An aspartate just past the end of a short N-terminal strand marked the site, its carboxylate paired with an arginine of the starting antibody Fv. The target was a short chain dehydrogenase-like proteobacteria domain-containing protein from Erythrobacteraceae. All structures and binding outcomes here were computed, not measured.

Target sequence: MAEVYSIDDLPAVPLDAAAAFQESHLQPIRDLLSGDAAALVVVLPPAPKDHDDWRRAIARDLGRAFAPKRVNVIARGSDRATGKLVEYLGGAPGITGQYLPTHD

Starting design: VH: QVQLVQSGAEVKKPGASVKVSCKASGYGFILHPISWVRQAPGQGIEWMGWIYPLYGPTNYAQKVQGRVTMTTDRSTSTAYMDLRSLRSDDTAVYYCARDTGAFVPSKPPYNGMVVWGQGTTVTVSS VL: DVVMTQSPLSLPVTLGQPASISCRSSQSLVHSNGNTYLNWFQQRPGQSPRRLIYKASNRASGVPDRFSGSGSGTDFTLKISRVEAEDVGFYYCMQNLQAPLTFGGGTKVEIK

Structure prediction before any mutation:
Amino acid sequence: MAEVYSIDDLPAVPLDAAAAFQESHLQPIRDLLSGDAAALVVVLPPAPKDHDDWRRAIARDLGRAFAPKRVNVIARGSDRATGKLVEYLGGAPGITGQYLPTHD
Amino acid sequence: QVQLVQSGAEVKKPGASVKVSCKASGYGFILHPISWVRQAPGQGIEWMGWIYPLYGPTNYAQKVQGRVTMTTDRSTSTAYMDLRSLRSDDTAVYYCARDTGAFVPSKPPYNGMVVWGQGTTVTVSS
Amino acid sequence: DVVMTQSPLSLPVTLGQPASISCRSSQSLVHSNGNTYLNWFQQRPGQSPRRLIYKASNRASGVPDRFSGSGSGTDFTLKISRVEAEDVGFYYCMQNLQAPLTFGGGTKVEIK
């Protein structure tokens, strides 16, 4: 099973959201990845498409920095869709560094 | 805003059961463990266990193992704590609290109890 | 189980003066990742507990800066630099390094 790091809210403006992620959330994610976990799913709040670039960049950088551990990032949807995607990523060897939206 | 709202006070006789509910709102319910604790009158706080709604595993304190069942209902974003075979020393205020951070089935969450419900008073008297 | 021992059990304080509460654990609370899994909670009369401090020294969001935590290993201290009337209540330390999660016995802070 993958570990999960869920972020409730981020600022609405993409530059501010990226800054808040780095300031408040990056170190807890590093702490988790320093432990026993083989895989982590980072769950971000829903956001408009103008957040996609920084979210993909963070996902890629985390996947590279912590290989061979798998790190993927998703945008939260419904509990059902989010749960399915977390379970998929936890059991998907070779999938890392991805940013994926949830779909209902 | 993140909230946990618990069911109302209960009065029970020894040997009965009680089921306390904890309705969550304002966050992704399946993404965070829920811990249950209790506080007897004039006493400190005792941890009872936790449940992780996404995967379903539970961890119960030894003192209540075998008498407690923790469950969730994803459709209502509600966690439940069912305590059976009640004794007078189960009289307490029961709290649910949301944990954050990573999930590991056999280990506690790293950040602790961030958001607390308002409490549910359970009185067990003969 | 990790035993958490608080002192004092009762702490009468004067408004505007500092207060200090000690917590000792029966074993180290330092995880192999370097973090110390010790928390402090405040419970005002008639209210649910609220988290003040996590990872021994980090102040939780919305907690006034007059609260600070220190220590490592097995010995920890919560300090209130200048006690206010709203600080009356019980204070608990709690370890979340391992299950079962265990709390100190509590410290009652009251204004003399």
């Amino acid at each position: 099973m993958a570990e999960v790091y869920s972020i409730d809210d981020l600022p609405a403006v993409p530059l501010d959201a990226a800054a808040a992620f780095q300031e408040s959330h990056l170190q807890p994610i590093r702490d988790l990845l320093s432990g026993d976990a083989a895989a982590l799913v980072v769950v971000l709040p829903p956001a408009p498409k103008d957040h996609d670039d920084w979210r993909r960049a963070i996902a890629r950088d985390l996947g590279r920095a912590f290989a061979p551990k798998r790190v993927n990032v998703i945008a939260r949807g419904s509990d059902r869709a989010t749960g399915k995607l977390v379970e998929y990523l936890g059991g998907a060897p070779g999938i890392t560094g991805q940013y994926l939206p949830t779909h209902d | 805003q993140v909230q946990l709202v618990q069911s109302g006070a209960e009065v029970k006789k020894p040997g009965a059961s009680v089921k306390v509910s904890c309705k969550a709102s304002g966050y992704g319910f399946i993404l965070h463990p829920i811990s249950w604790v209790r506080q007897a009158p004039g006493q400190g706080i005792e941890w009872m266990g936790w449940i992780y709604p996404l995967y379903g595993p539970t961890n119960y304190a030894q003192k209540v193992q075998g008498r407690v069942t923790m469950t969730t209902d994803r459709s209502t974003s509600t966690a439940y704590m069912d305590l059976r075979s009640l004794r007078s020393d189960d009289t307490a205020v029961y709290y649910c609290a949301r944990d954050t951070g990573a999930f590991v089935p056999s280990k506690p969450p790293y950040n602790g109890m961030v958001v607390w419900g308002q409490g549910t008073t359970v009185t067990v008297s003969s | 189980d990790v035993v958490m021992t608080q002192s004092p059990l009762s702490l009468p304080v004067t408004l505007g003066q500092p207060a200090s509460i000690s917590c000792r654990s029966s074993q180290s609370l330092v995880h192999s990742n370097g973090n110390t899994y010790l928390n402090w909670f405040q419970q005002r009369p008639g209210q649910s507990p609220r988290r003040l401090i996590y990872k021994a020294s980090n102040r939780a969001s919305g907690v006034p800066d007059r609260f600070s935590g220190s220590g490592s290993g097995t010995d920890f201290t919560l300090k209130i630099s200048r006690v206010e009337a709203e600080d009356v209540g019980f204070y608990y330390c709690m370890q979340n390094l391992q299950a079962p999660l265990t709390f100190g016995g509590g410290t009652k802070v009251e204004i003399k």

HC and LC denote the antibody's heavy and light chains, each numbered sequentially. At the start, HC Arg98 made that salt bridge with target Asp8, and HC Leu31 sat among target Ser6, Val43, Arg76 and Thr82. CDR-H2 reached the target's N-terminus and the helix carrying Val86, CDR-H3 lay over target Glu3 and Leu32, and LC Asn35 and Lys55 held target Asp31.

HC Leu54Met, in CDR-H2, was judged inconsequential for predicted binding. Leucine had rested against target Gly83 and Val86, whereas the more flexible methionine kept only Val86. HC Tyr55 lost its hydrogen bond to the backbone of target Ala2, and HC His32 gained one to target Ser6. Either aliphatic side chain seemed to suit this helix surface, and the starting sequence remained the working design.

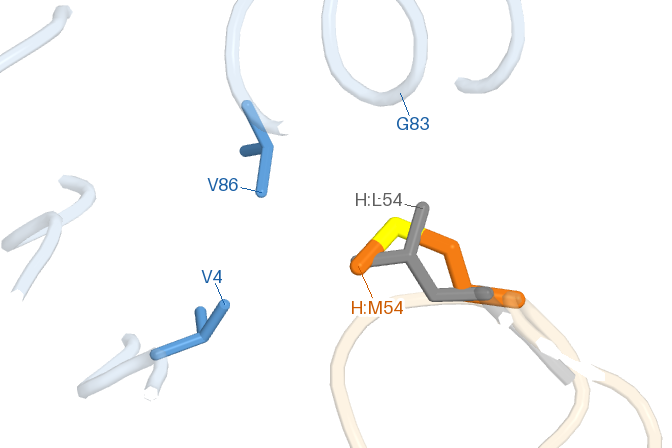
HC Leu54Met beside target Val4, Gly83 and Val86, with the old side chain gray, the new one orange and target residues blue. Dashes in these pictures mark polar contacts in a single prediction; the text follows the consensus of the predictions, so the two can differ.

Given HC Tyr27Asn, in CDR-H1, the model expected essentially unaltered binding. Tyrosine had only grazed target Asp8, and asparagine only grazed target Arg76. The salt bridges from HC Lys107 to target Asp36 and from LC Lys55 to target Asp31 disappeared, while HC His32 hydrogen-bonded to target Asp8 and LC Asn33 settled against target Asp31. These shifts may have cancelled out, and the substitution was not kept.

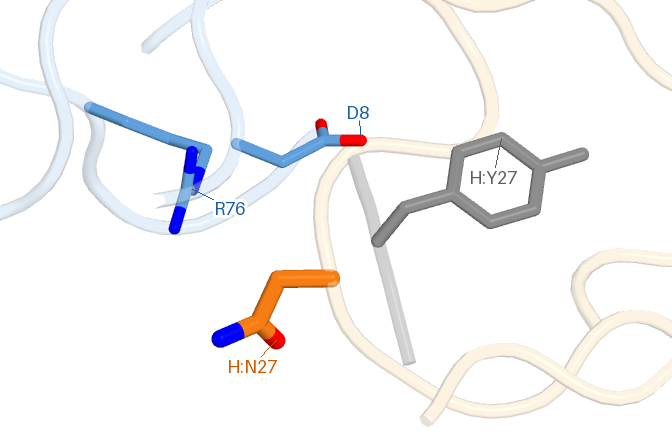
HC Tyr27Asn with target Asp8 and Arg76.

The CDR-H3 variant HC Gly101Asn came out level in predicted affinity. Glycine had lightly touched target Val4 and Tyr5, and asparagine skimmed target Tyr5 through Asp8 and His25 without finding a firm partner for its amide. Packing was lost between HC Leu54 and target Val86, HC Pro105 and target Met1, and HC Tyr110 and target Leu32. The contacts did not explain why this cost so little. Glycine stayed.

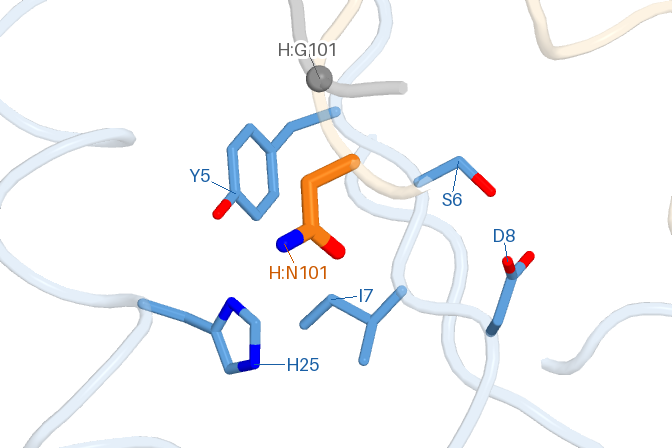
HC Gly101Asn near target Tyr5, Ser6, Ile7, Asp8 and His25, with the old binder laid onto the new pose.

With LC Asn33Lys, in CDR-L1, modelled binding held steady against the working design. Lysine could in principle have paired with target Asp31, but it met that residue as faintly as asparagine had. LC Asn35 also lost its hydrogen bond to the same aspartate, and HC Pro105 came away from target Met1. The substitution was set aside.

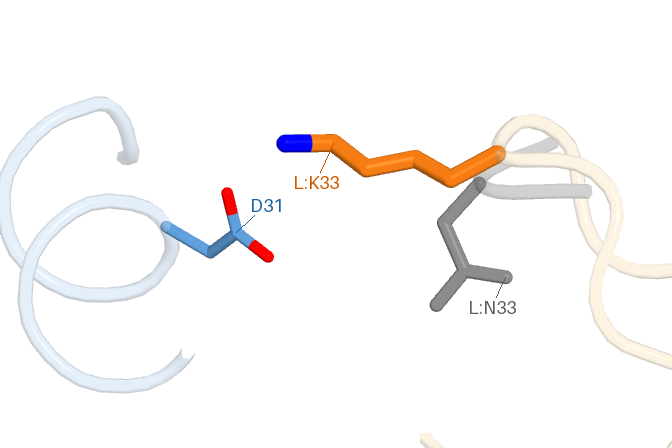
LC Asn33Lys near target Asp31, with the old binder superimposed on the new pose.

There was reason to expect stronger binding from HC Pro57Thr, in CDR-H2. Proline had made no lasting contact with the target, and threonine merely brushed target Met1, too little to explain the gain. Replacing proline frees the backbone and restores an amide hydrogen, which may have helped the loop settle. This became the working design.

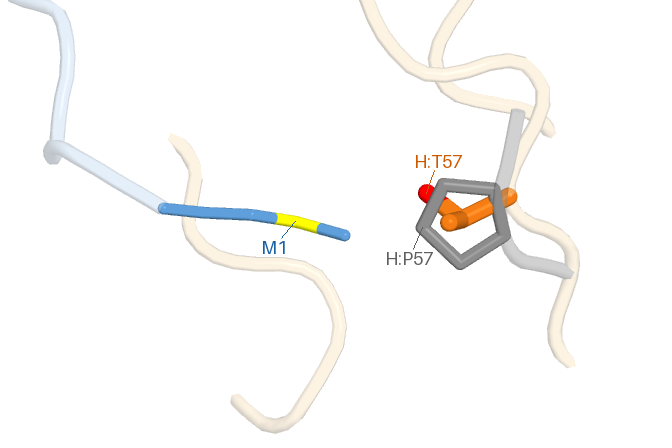
HC Pro57Thr with target Met1.

For binding to the target, HC Asn111Tyr in CDR-H3 was predicted to be neutral. Asparagine had lacked a consistent partner, while the larger ring reached target Pro28. Aromatic rings often pair well with proline, but this contact was perhaps too peripheral to matter, and it was not carried forward.

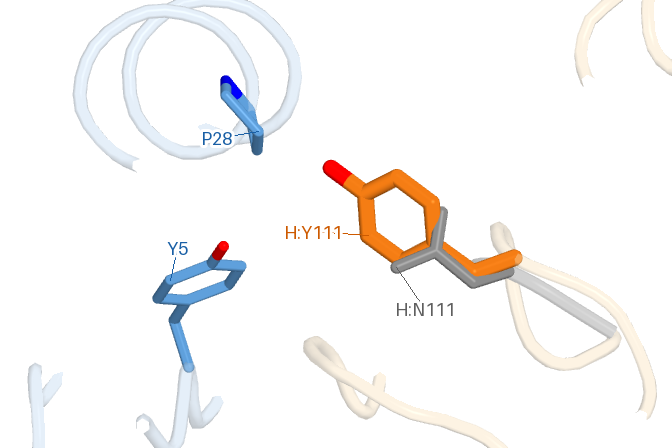
HC Asn111Tyr with target Tyr5 and Pro28.

The design combining HC Ile30Glu in CDR-H1 and HC Val104Tyr in CDR-H3 received a computed verdict of severely detrimental. Isoleucine had lain against target Asp79 and valine against target Glu3. The new complex could not be placed reliably, so its contacts were unknown. Glutamate may have been repelled by that aspartate, or tyrosine may have been too bulky, but neither was tested alone. Both were dropped.

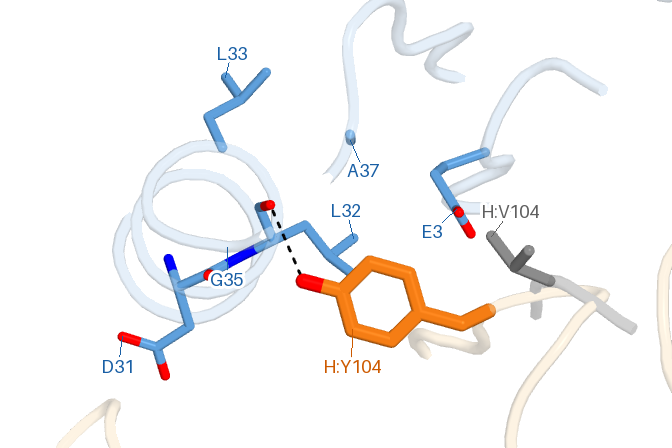
HC Val104Tyr with target Glu3, Asp31, Leu32, Leu33, Gly35 and Ala37.

Given HC Ala102Lys, in CDR-H3, the model expected diminished binding. Alanine's methyl group had fitted against target Tyr5 and Leu32. Lysine kept only the leucine, and LC Asn35 lost its hydrogen bond to target Asp31. A long, charged side chain probably suited this largely nonpolar patch poorly, and alanine was retained.

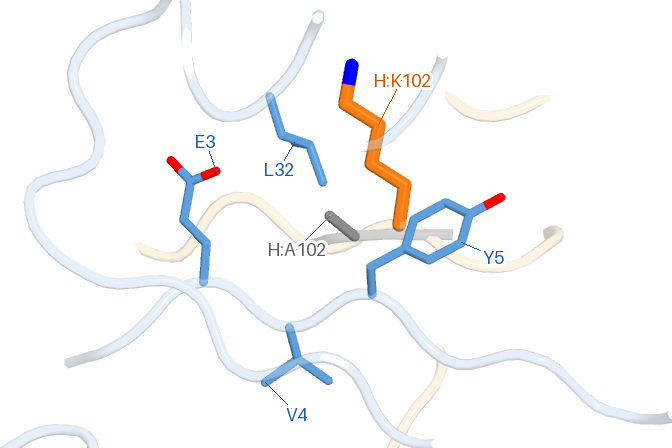
HC Ala102Lys among target Glu3, Val4, Tyr5 and Leu32.

Pairing HC His32Leu in CDR-H1 with HC Tyr55Phe in CDR-H2 led to a loss of predicted affinity. Histidine had just reached target Ser6 and Asp8, and tyrosine had covered target Met1 while hydrogen-bonding to the backbone of target Ala2. Neither replacement stayed in touch with the target, although HC Tyr27 now leaned on target Arg76. Both substitutions removed hydrogen-bonding groups, a plausible cause, but their effects could not be separated. Neither was kept.

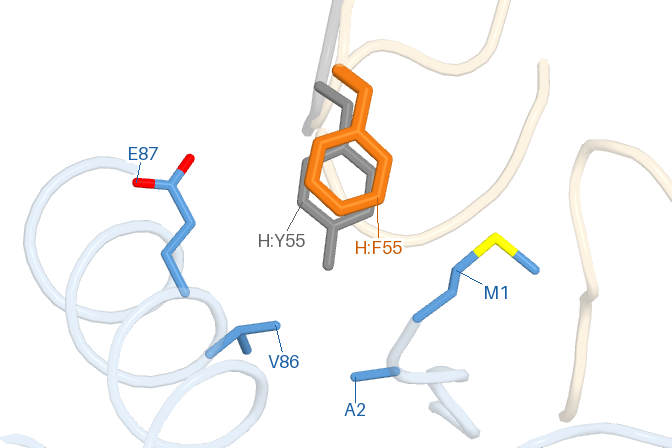
HC Tyr55Phe with target Met1, Ala2, Val86 and Glu87.

With HC Leu54Tyr, modelled binding deteriorated relative to the working design. Tyrosine preserved leucine's contact with target Val86 and added a hydrogen bond to the backbone of target Glu87. However, HC Leu31 came off target Arg76, and LC Asn35 no longer bonded to target Asp31. Since methionine had been tolerated here, the rigid, larger ring may have nudged the antibody out of position. Leucine remained.

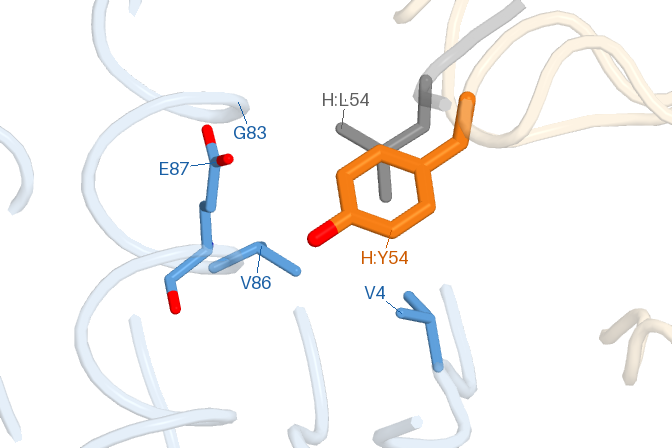
HC Leu54Tyr beside target Val4, Gly83, Val86 and Glu87.

There was reason to expect that HC Phe29Tyr, in CDR-H1, weakened binding. Phenylalanine had hardly met target Asp79, whereas the backbones of HC Tyr29 and Gly28 now hydrogen-bonded to it. HC Leu31 again lost target Arg76. The side chain at HC position 29 usually points inward and supports the loop, so an added hydroxyl may have reshaped CDR-H1. The working design was unchanged.

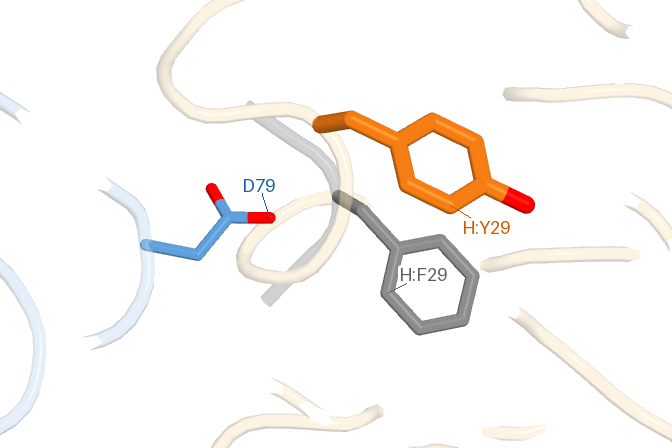
HC Phe29Tyr with target Asp79.

Together, HC His32Tyr in CDR-H1 and HC Lys107Arg in CDR-H3 were predicted to be beneficial. Where histidine had made only glancing contact, tyrosine pressed against target Ser6 and Asp8, hydrogen-bonding to their backbones and to the aspartate's side chain. Arginine gave up lysine's salt bridge with target Glu3 and its packing against target Asp36, and found no stable partner. Elsewhere, HC Thr57 closed onto target Met1, and HC Gly101 formed a backbone-to-backbone hydrogen bond with target Ser6. The contacts suggested that tyrosine's reach and hydroxyl suited the strand's end, but no design isolated either substitution. Both entered the working design.

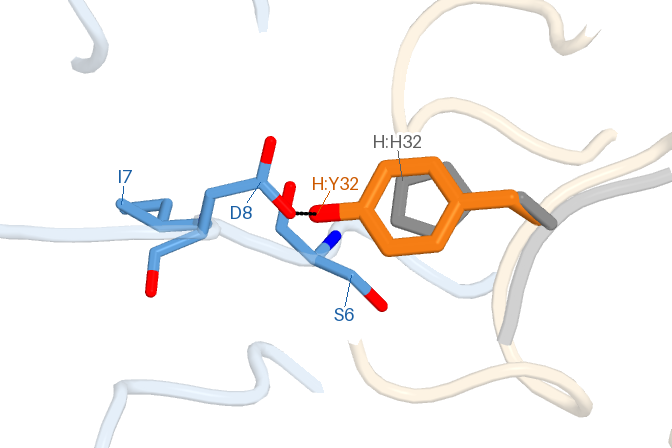
HC His32Tyr with target Ser6, Ile7 and Asp8.

HC Val104Ser, in CDR-H3, was judged beneficial for predicted binding. Valine had offered target Glu3 only a nonpolar surface, while serine kept the packing and added a hydrogen bond. A small hydroxyl donor was plausibly a better neighbour for the carboxylate, and the substitution was carried forward.

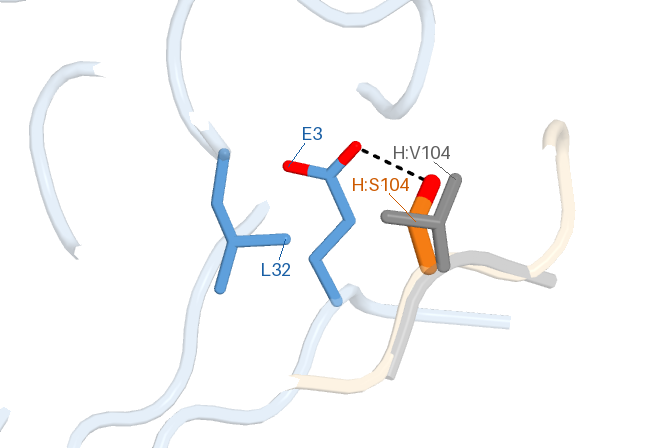
HC Val104Ser with target Glu3 and Leu32.

Given HC Phe29Leu with HC Gly101Gln, the model expected greatly diminished binding. Phenylalanine's faint contact with target Asp79 became a hydrogen bond from the leucine backbone. Glutamine forfeited glycine's backbone bond to target Ser6 and only brushed target Tyr5. HC Val2 gained packing with target Asp8, and HC Ser77 a hydrogen bond to target Asp79. Against that, HC Leu31 left target Arg76, HC Tyr52 left target Val4, and HC Tyr32 lost its bond to the backbone of target Asp8. Either loop may have been distorted, since asparagine had been tolerated at HC position 101 before the backbone bond appeared and was not retested afterwards. Neither substitution was kept.

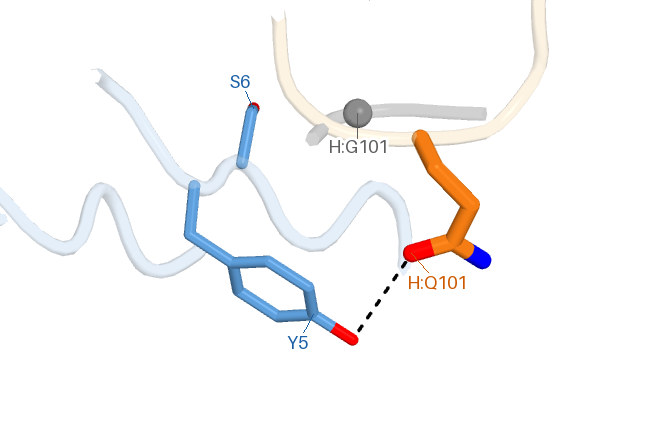
HC Gly101Gln with target Tyr5 and Ser6.

The best design overall carried HC His32Tyr, Pro57Thr, Val104Ser and Lys107Arg with an unchanged LC. It was predicted to bind far better than the start, through a confidently modelled interface.

Final design: VH: QVQLVQSGAEVKKPGASVKVSCKASGYGFILYPISWVRQAPGQGIEWMGWIYPLYGTTNYAQKVQGRVTMTTDRSTSTAYMDLRSLRSDDTAVYYCARDTGAFSPSRPPYNGMVVWGQGTTVTVSS VL: DVVMTQSPLSLPVTLGQPASISCRSSQSLVHSNGNTYLNWFQQRPGQSPRRLIYKASNRASGVPDRFSGSGSGTDFTLKISRVEAEDVGFYYCMQNLQAPLTFGGGTKVEIK

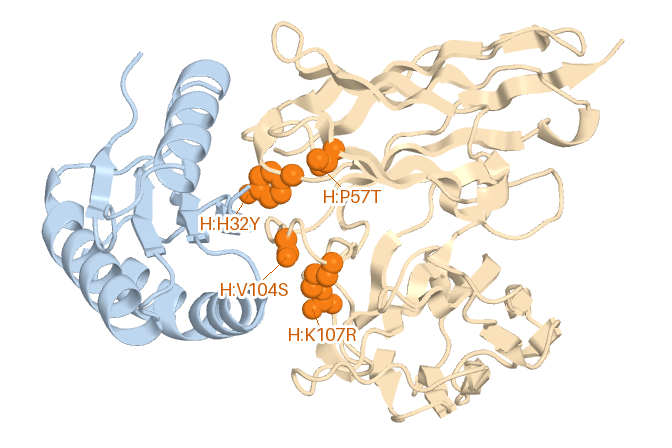
The whole final complex, with the target pale blue, the binder pale orange and side chains that differ from the start as orange spheres.

The predictions favored a binder that followed the target's N-terminal strand closely, with the backbones of HC Gly101 and Phe103 bonded to those of target Ser6 and Val4. They favored hydrogen-bond donors and positive charge at the nearby acids: HC Tyr32 and Arg98 at target Asp8, a small HC Ser104 at target Glu3, and LC Asn35 and Lys55 at target Asp31. Nonpolar patches suited aliphatic side chains, with HC Leu31 at target Val43 and Arg76, HC Leu54 at target Val86, and HC Ala102 at target Tyr5 and Leu32. HC Tyr55 and Thr57 covered target Met1.

The predictions disfavored lysine at HC position 102, tyrosine at HC position 54 and replacement of HC Phe29. Designs with paired substitutions also cast suspicion on HC Glu30, Leu32, Phe55, Gln101 and Tyr104. Every design that parted HC Leu31 from target Arg76 was predicted to bind more weakly, despite the new hydrogen bonds it made.